Minibinder variants against U1-hexatoxin-Iw1e

Target, U1-hexatoxin-Iw1e from Illawarra wisharti: EQCGDKVCGEGTCCSEFPVVHCRELGIVDDLCMSPGETTDSGRYLFFCPCETGLRCDKNDWTCKQDSS

Starting minibinder, 94 residues: HNFLANVGLNFSPRRRRKLQEFLNLVRLLIARVQADIASGASTAEIELGLRRLQFARSMLTKIFRKNARKAGLSDEEGDRKLEAVMDEVTRAAQ

Modelled complex:
């Protein structure tokens, strides 16, 4: 994913604040954004979505294990 | 900056670290809004900053209420703890 001067690699996302930068996807207990919940520029405001297999629980904005 | 030192809620070490990071981002956001006002930024730019701040506040409300509930406390107690923290963050932004 293009992110300012960089391309964000696997396991990262483009984050907007305080400056445009690549940030790691969330693991269990990290603060997170929901996938696709971006600014108008398509960047994530504060934190990334969670790693594959986790979900961002909007009741407390943390990454949780998926119940399968 | 350690905004969580006196909160009295039990966070895991990783969650505490991530929440402290978030509170420092909020401090920077408040500072940016204040600087935009002082420099005469457009209404649209200031409103965007305020909307982002409001969104961050709503996230923090849910986080603090959830953690207060885990400690057997009311939503009102969680809200009071967040307000105390936000007072510190706001002062640090000035």
């Amino acid at each position: 994913e293009q992110c300012g001067d960089k391309v964000c690699g696997e396991g990262t996302c483009c984050s907007e604040f305080p400056v445009v930068h690549c940030r790691e996807l969330g693991i269990v207990d990290d603060l997170c954004m929901s996938p696709g919940e971006t600014t108008d520029s398509g960047r994530y405001l504060f934190f990334c979505p969670c790693e594959t297999g986790l979900r961002c629980d909007k009741n407390d904005w943390t990454c949780k294990q998926d119940s399968s | 900056h350690n905004f969580l030192a006196n909160v009295g809620l039990n966070f895991s070490p990783r969650r505490r670290r991530k929440l402290q990071e978030f509170l420092n981002l909020v401090r920077l956001l408040i500072a940016r809004v204040q600087a935009d006002i002082a420099s005469g930024a457009s209404t649209a730019e200031i409103e965007l900053g305020l909307r982002r701040l409001q969104f961050a506040r709503s996230m923090l409300t849910k986080i603090f209420r959830k953690n207060a509930r885990k400690a057997g406390l009311s939503d009102e107690e969680g809200d009071r703890k967040l307000e105390a923290v936000m007072d510190e963050v706001t002062r640090a932004a000035q």

The site lay mostly on the target's loops. It combined a hydrophobic surface (F17, P18, L31, M33, L45, F46, F47 and the strand residue W61) with charged residues, including E16, R23, D29, D30 and D60. The binder met it with helix 1, from R14 to R32, and helix 2, from R52 to K66.

All structures and binding effects here were computed, not measured. Each mutant was made from the baseline, meaning the best design at that point, and compared with it.

S12K with I63L probably impaired binding. In a binder loop, S12 had only grazed target D29, whereas lysine formed a salt bridge with it. On helix 2, L63 kept the isoleucine's contact with target D60 and also reached L31, while binder R15 picked up target D60 and T62. These apparent gains did not explain the result, and the starting design remained the baseline.

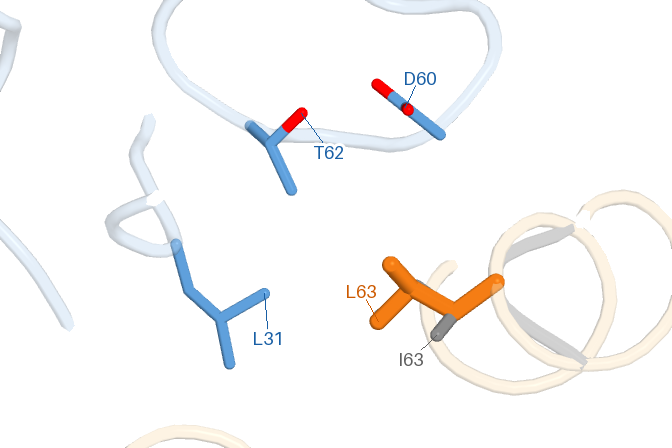
I63L, with the old side chain in gray, the new one in orange, and target L31, D60 and T62 in blue. Only one of the repeated predictions is pictured each time, with dashes for its possible hydrogen bonds; the text counts only contacts that most of the models share.

For predicted binding, the combination of R15H, F22I and R32L was slightly detrimental and was not kept. All three lay on helix 1. H15 replaced a salt bridge to target D29 with a hydrogen bond to its backbone and a contact with target L31. Binder F22 had rested against target L31, F46 and F47, but the smaller isoleucine reached only F47. L32 lost the arginine's hold on target F17 and the P18 backbone. Thinner coverage of the hydrophobic surface was a plausible cause, though no mutation was isolated.

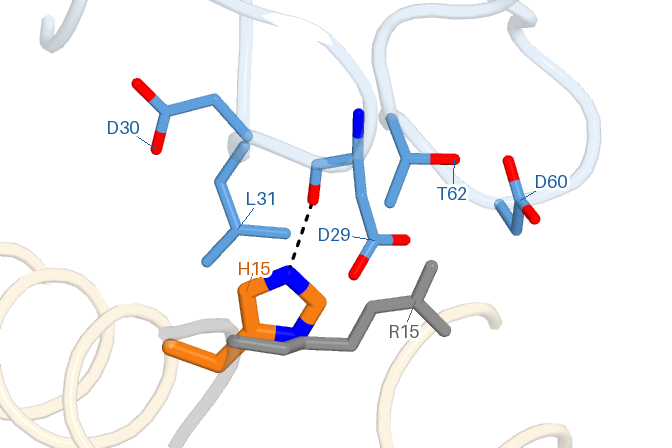
R15H, with target D29, D30, L31, D60 and T62.

The L28I and R52D mutant looked like a wash in the predictions, so the baseline stood. On helix 1, I28 held target F17 but let go of P18. On helix 2, D52 still touched target L45 but put a negative charge beside E16, the arginine's former salt-bridge partner. New salt bridges from binder R15 and R51 to target D60 and D40, respectively, may have offset that repulsion.

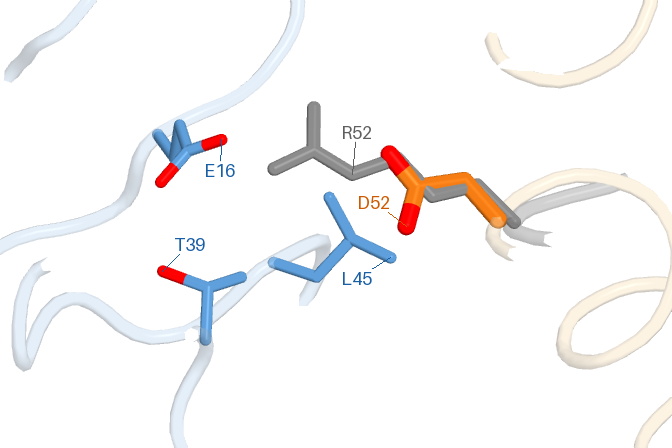
R52D, with target E16, T39 and L45.

Carrying L29F, E45A and V89I, the binder was predicted to bind less well than the baseline, which was retained. F29 on helix 1 met target F17 and F46, as leucine had. Binder positions 45 (helix 2) and 89 (helix 3) had no lasting target contact before or after. Elsewhere, binder L28 lost target P18, A56 lost target F46, and K62 lost target W61. The larger ring may have crowded the interface, but the other mutations could also have acted through the binder's fold.

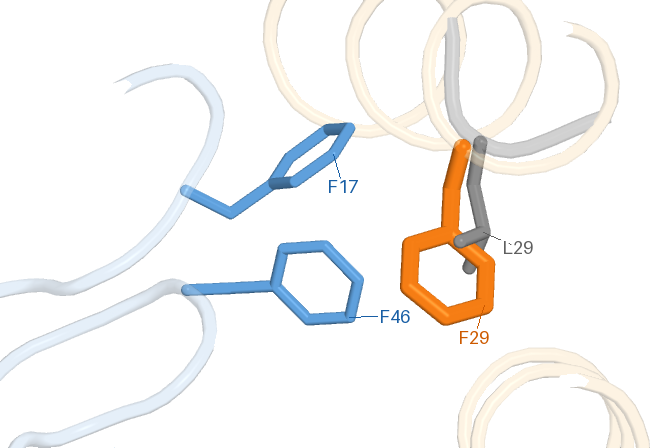
L29F, with target F17 and F46.

Together, R15L, L28E and R57Y raised predicted affinity. L15 gave up the salt bridge to target D29 and settled against target L31, which binder K18 now touched too. E28 preserved the leucine's contacts with target F17 and P18, while position 57 on helix 2 stayed off the target. Binder L25 lost target F46. Pairing leucine with leucine may have buried more nonpolar surface, although the gain could not be assigned to one mutation. This mutant became the baseline.

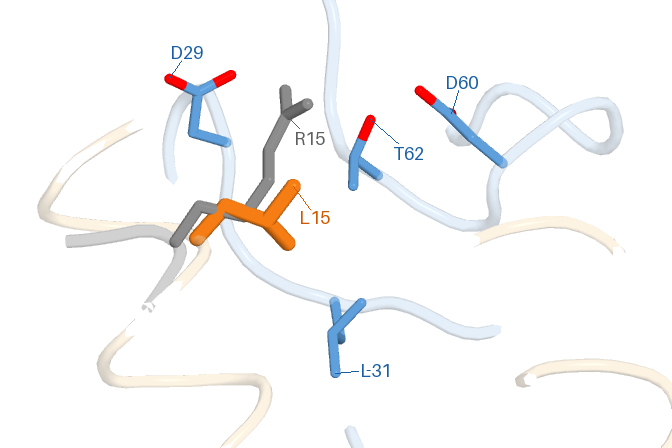
R15L, with target D29, L31, D60 and T62.

Applied to that baseline, K62D and K66T favored binding in the model, and both were carried forward. On helix 2, K62 had hydrogen-bonded to the backbone of target K58 and touched N59 and W61. Aspartate instead both contacted W61 and hydrogen-bonded to it. Binder K66 had formed a salt bridge with target D60 but also sat near target K64. Threonine stayed against D60, removed that like-charge pairing and bonded to the backbone of target N59. Binder L15 also gained target T62. Short polar side chains seemed to suit this patch better than the long, flexible lysines.

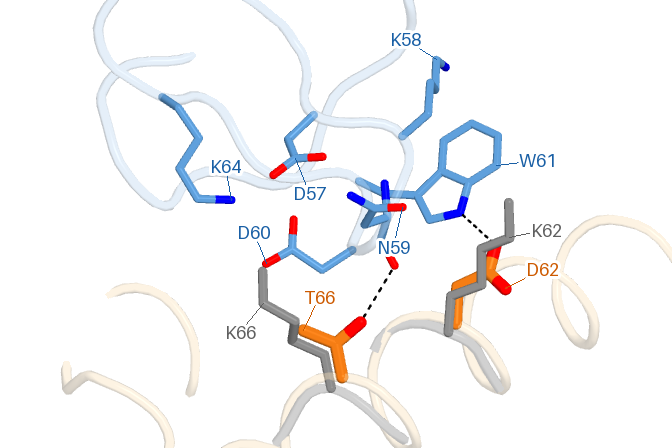
K62D and K66T, with target K58, N59, D60, W61 and K64.

L15K, E28I and L48E probably made no difference to binding and were not adopted. K15 left target L31 for a salt bridge with D60, at the price of approaching target K64. Binder residue 28 touched target F17 in either form, and residue 48 on helix 2 stayed clear of the target. Binder K18 gained a salt bridge to target D30 as E21 lost its own to target R23, so the changes may have cancelled out.

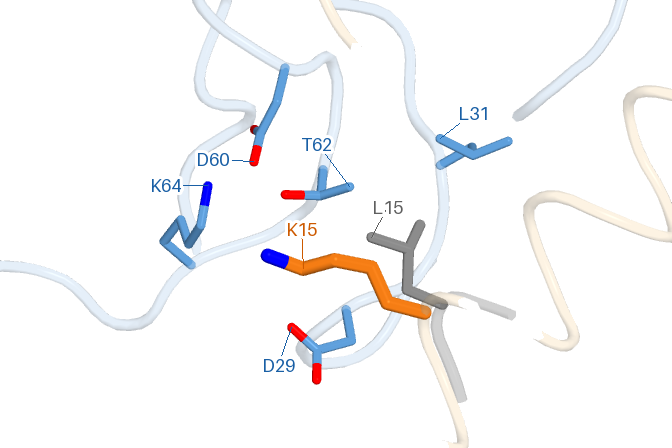
L15K, with target D29, L31, D60, T62 and K64.

As far as computed binding went, L25M, R27Y and L29A were neutral, leaving the baseline in place. On helix 1, M25 kept target F17 and F47 and exchanged P18 for F46, while position 27 remained out of contact. The small A29 kept target F17 but lost F46, and binder R52 lost its salt bridge to target E16. Methionine may have covered the part of F46 that alanine vacated.

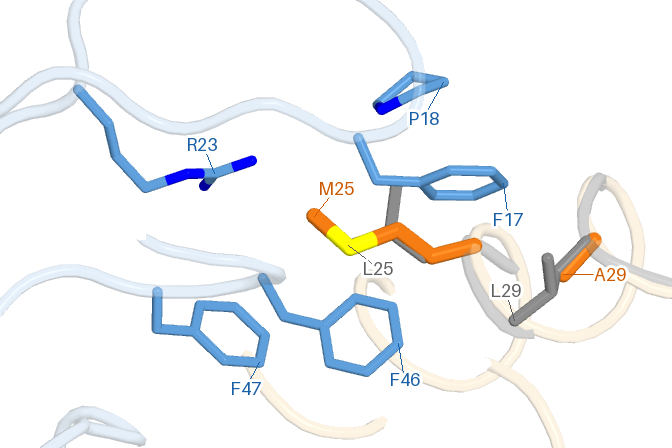
L25M and L29A, with target F17, P18, R23, F46 and F47.

The L15T and R32M mutant looked about level with the baseline in predicted affinity and was set aside. T15 traded contacts with target L31 and T62 for a hydrogen bond to the D29 backbone. M32 stayed on target F17 but lost the arginine's hydrogen bond to the P18 backbone. Binder F55 also reached target F46, and gains and losses apparently balanced.

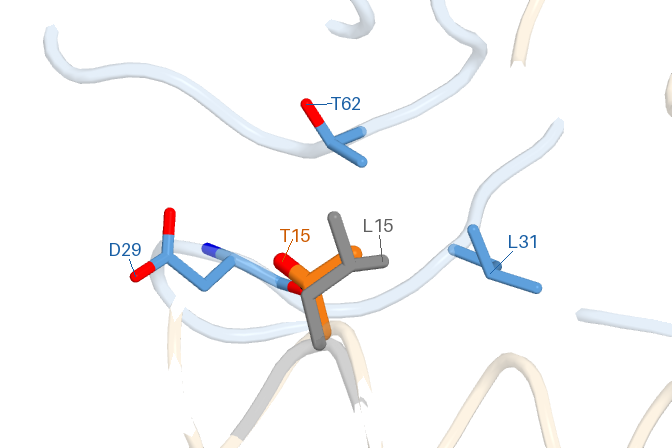
L15T, with target D29, L31 and T62.

With L15T, L25M and E28I, the binder was slightly improved in modelled binding and became the new baseline. T15 again left target L31 and T62 for the D29 backbone, and M25 again swapped target P18 for F46. I28 touched both target F17 and P18, where glutamate had by then held only F17, and binder R32 also leaned on P18. Each mutation had appeared in a neutral mutant, so the small gain may have come from the combination, which covered F46 while keeping P18 engaged.

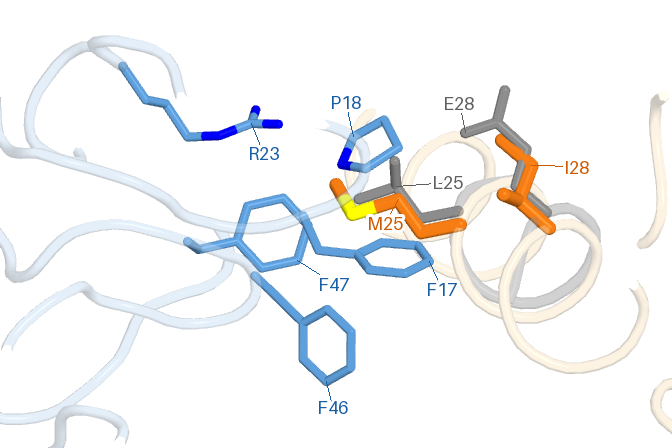
L25M and E28I, with target F17, P18, R23, F46 and F47.

The effect of F55I with A56L was to lower predicted affinity, and neither was kept. On helix 2, F55 had spanned target M33, F46 and W61, whereas isoleucine made no stable contact. L56 touched target L45 in place of the alanine's partner, F46. Binder M25 and I28 also lost target F47 and P18, respectively, suggesting that the pair disturbed hydrophobic packing across both helices.

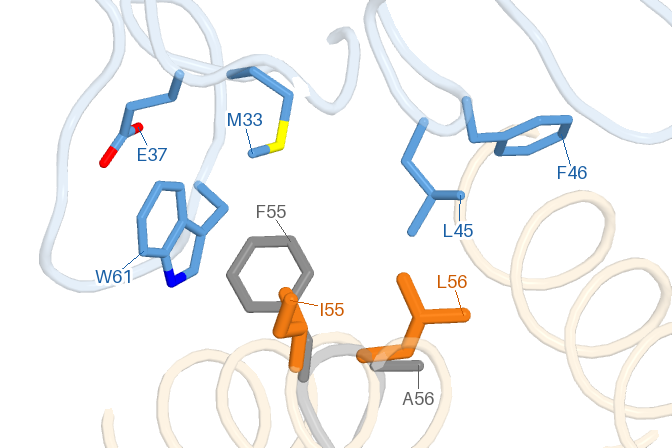
F55I and A56L, with target M33, E37, L45, F46 and W61.

Introduced into the baseline, S12Y and A56W were computed to be binding-neutral and were not retained. Y12 lay against target D29, where serine had been making a hydrogen bond. W56 kept target F46 and added F17 and L45, but binder F22, M25 and I28 lost target F46, F47 and P18, respectively. The large ring seemed to be accommodated at its neighbors' expense.

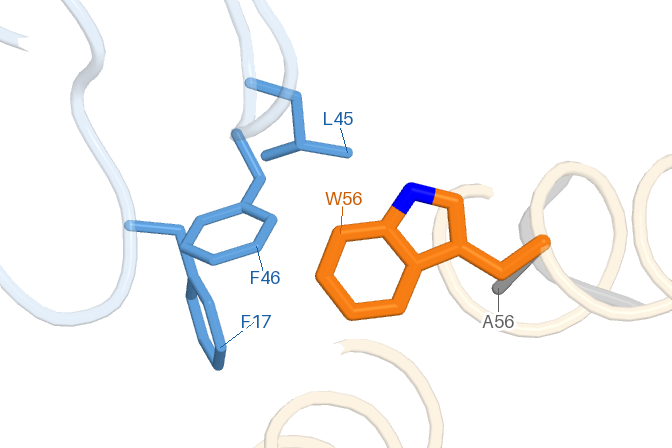
A56W, with target F17, L45 and F46.

E21V, M59L and N67Y probably left binding as it was, and the baseline did not change. V21 on helix 1 lost the salt bridge to target R23. On helix 2, L59 held target M33 and W61 but no longer reached F46. Y67 contacted and hydrogen-bonded to target D60, which asparagine had only brushed, perhaps compensating for those losses.

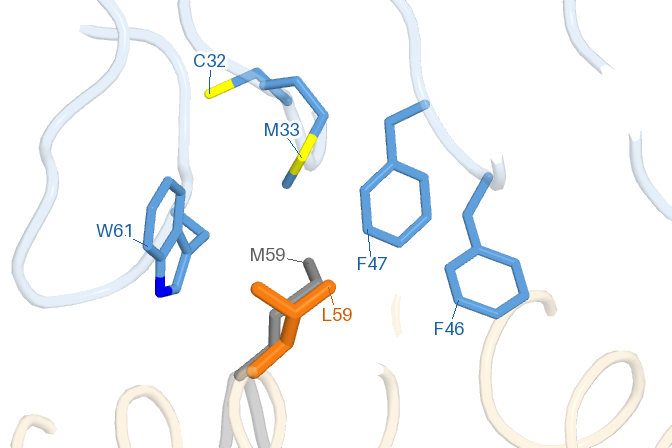
M59L, with target C32, M33, F46, F47 and W61.

In terms of expected binding, I28E, R32E and F55M were neutral and were not taken up. Both glutamates stayed on target F17 but lost P18. M55 only skimmed target M33, E37 and L45, in place of the ring's firmer contacts with M33, F46 and W61. The contacts did not explain why these losses were tolerated.

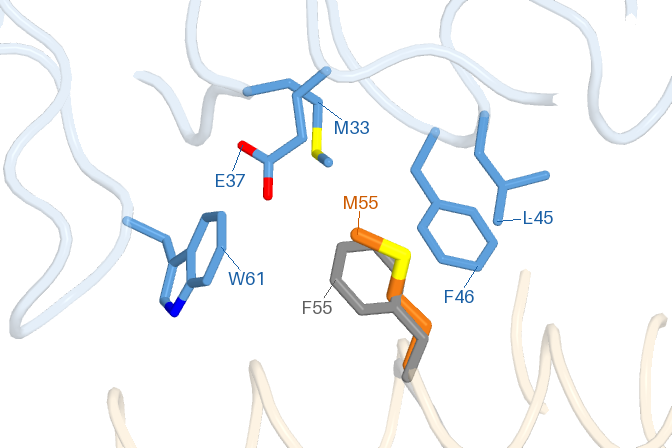
F55M, with target M33, E37, L45, F46 and W61.

The best design overall carried R15T, L25M, L28I, R57Y, K62D and K66T relative to the start. It was predicted to bind far better than the starting design, and its interface was modelled with confidence.

Final sequence: HNFLANVGLNFSPRTRRKLQEFLNMVRILIARVQADIASGASTAEIELGLRRLQFAYSMLTDIFRTNARKAGLSDEEGDRKLEAVMDEVTRAAQ

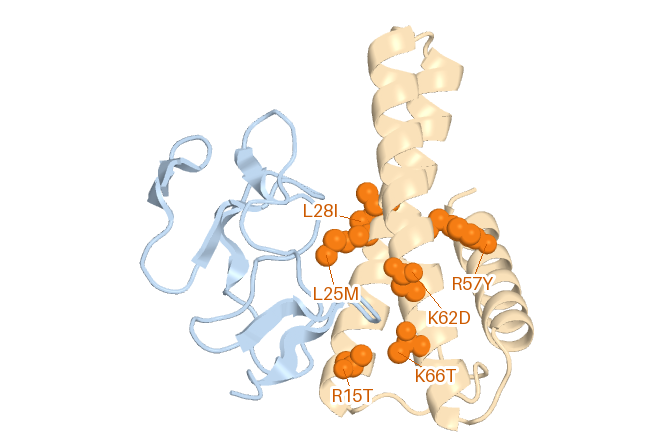
The whole final complex, with the target in pale blue, the binder in pale orange and the side chains that differ from the start as orange spheres.

Overall, the predictions favored a hydrophobic binder face with polar edges. On helix 1, F22, M25, I28 and L29 covered target F17, P18, L31, F46 and F47. On helix 2, F55, A56 and M59 covered target M33, F46 and W61, with I63 beside D60 and W61. Near target N59 to W61, the short hydrogen-bonding pair D62 and T66 was preferred to lysines. The improved designs had an uncharged leucine or threonine at binder position 15, although lysine was tolerated. Binder R14, E21, R52 and K70 formed salt bridges with target D30, R23, E16 and D60, respectively, but those from E21 and R52 could be lost in neutral mutants. Binder positions 28 and 32 accepted both charged and nonpolar side chains.

The combinations to avoid, by these predictions, were F55I with A56L, S12K with I63L, the set containing L29F and, more mildly, the set containing F22I. None of those mutations was tested alone, and methionine at 55 and tryptophan at 56 were tolerated, so size alone was a poor guide. The predictions tended to favor side chains that fitted the hydrophobic surface while leaving their neighbors in place.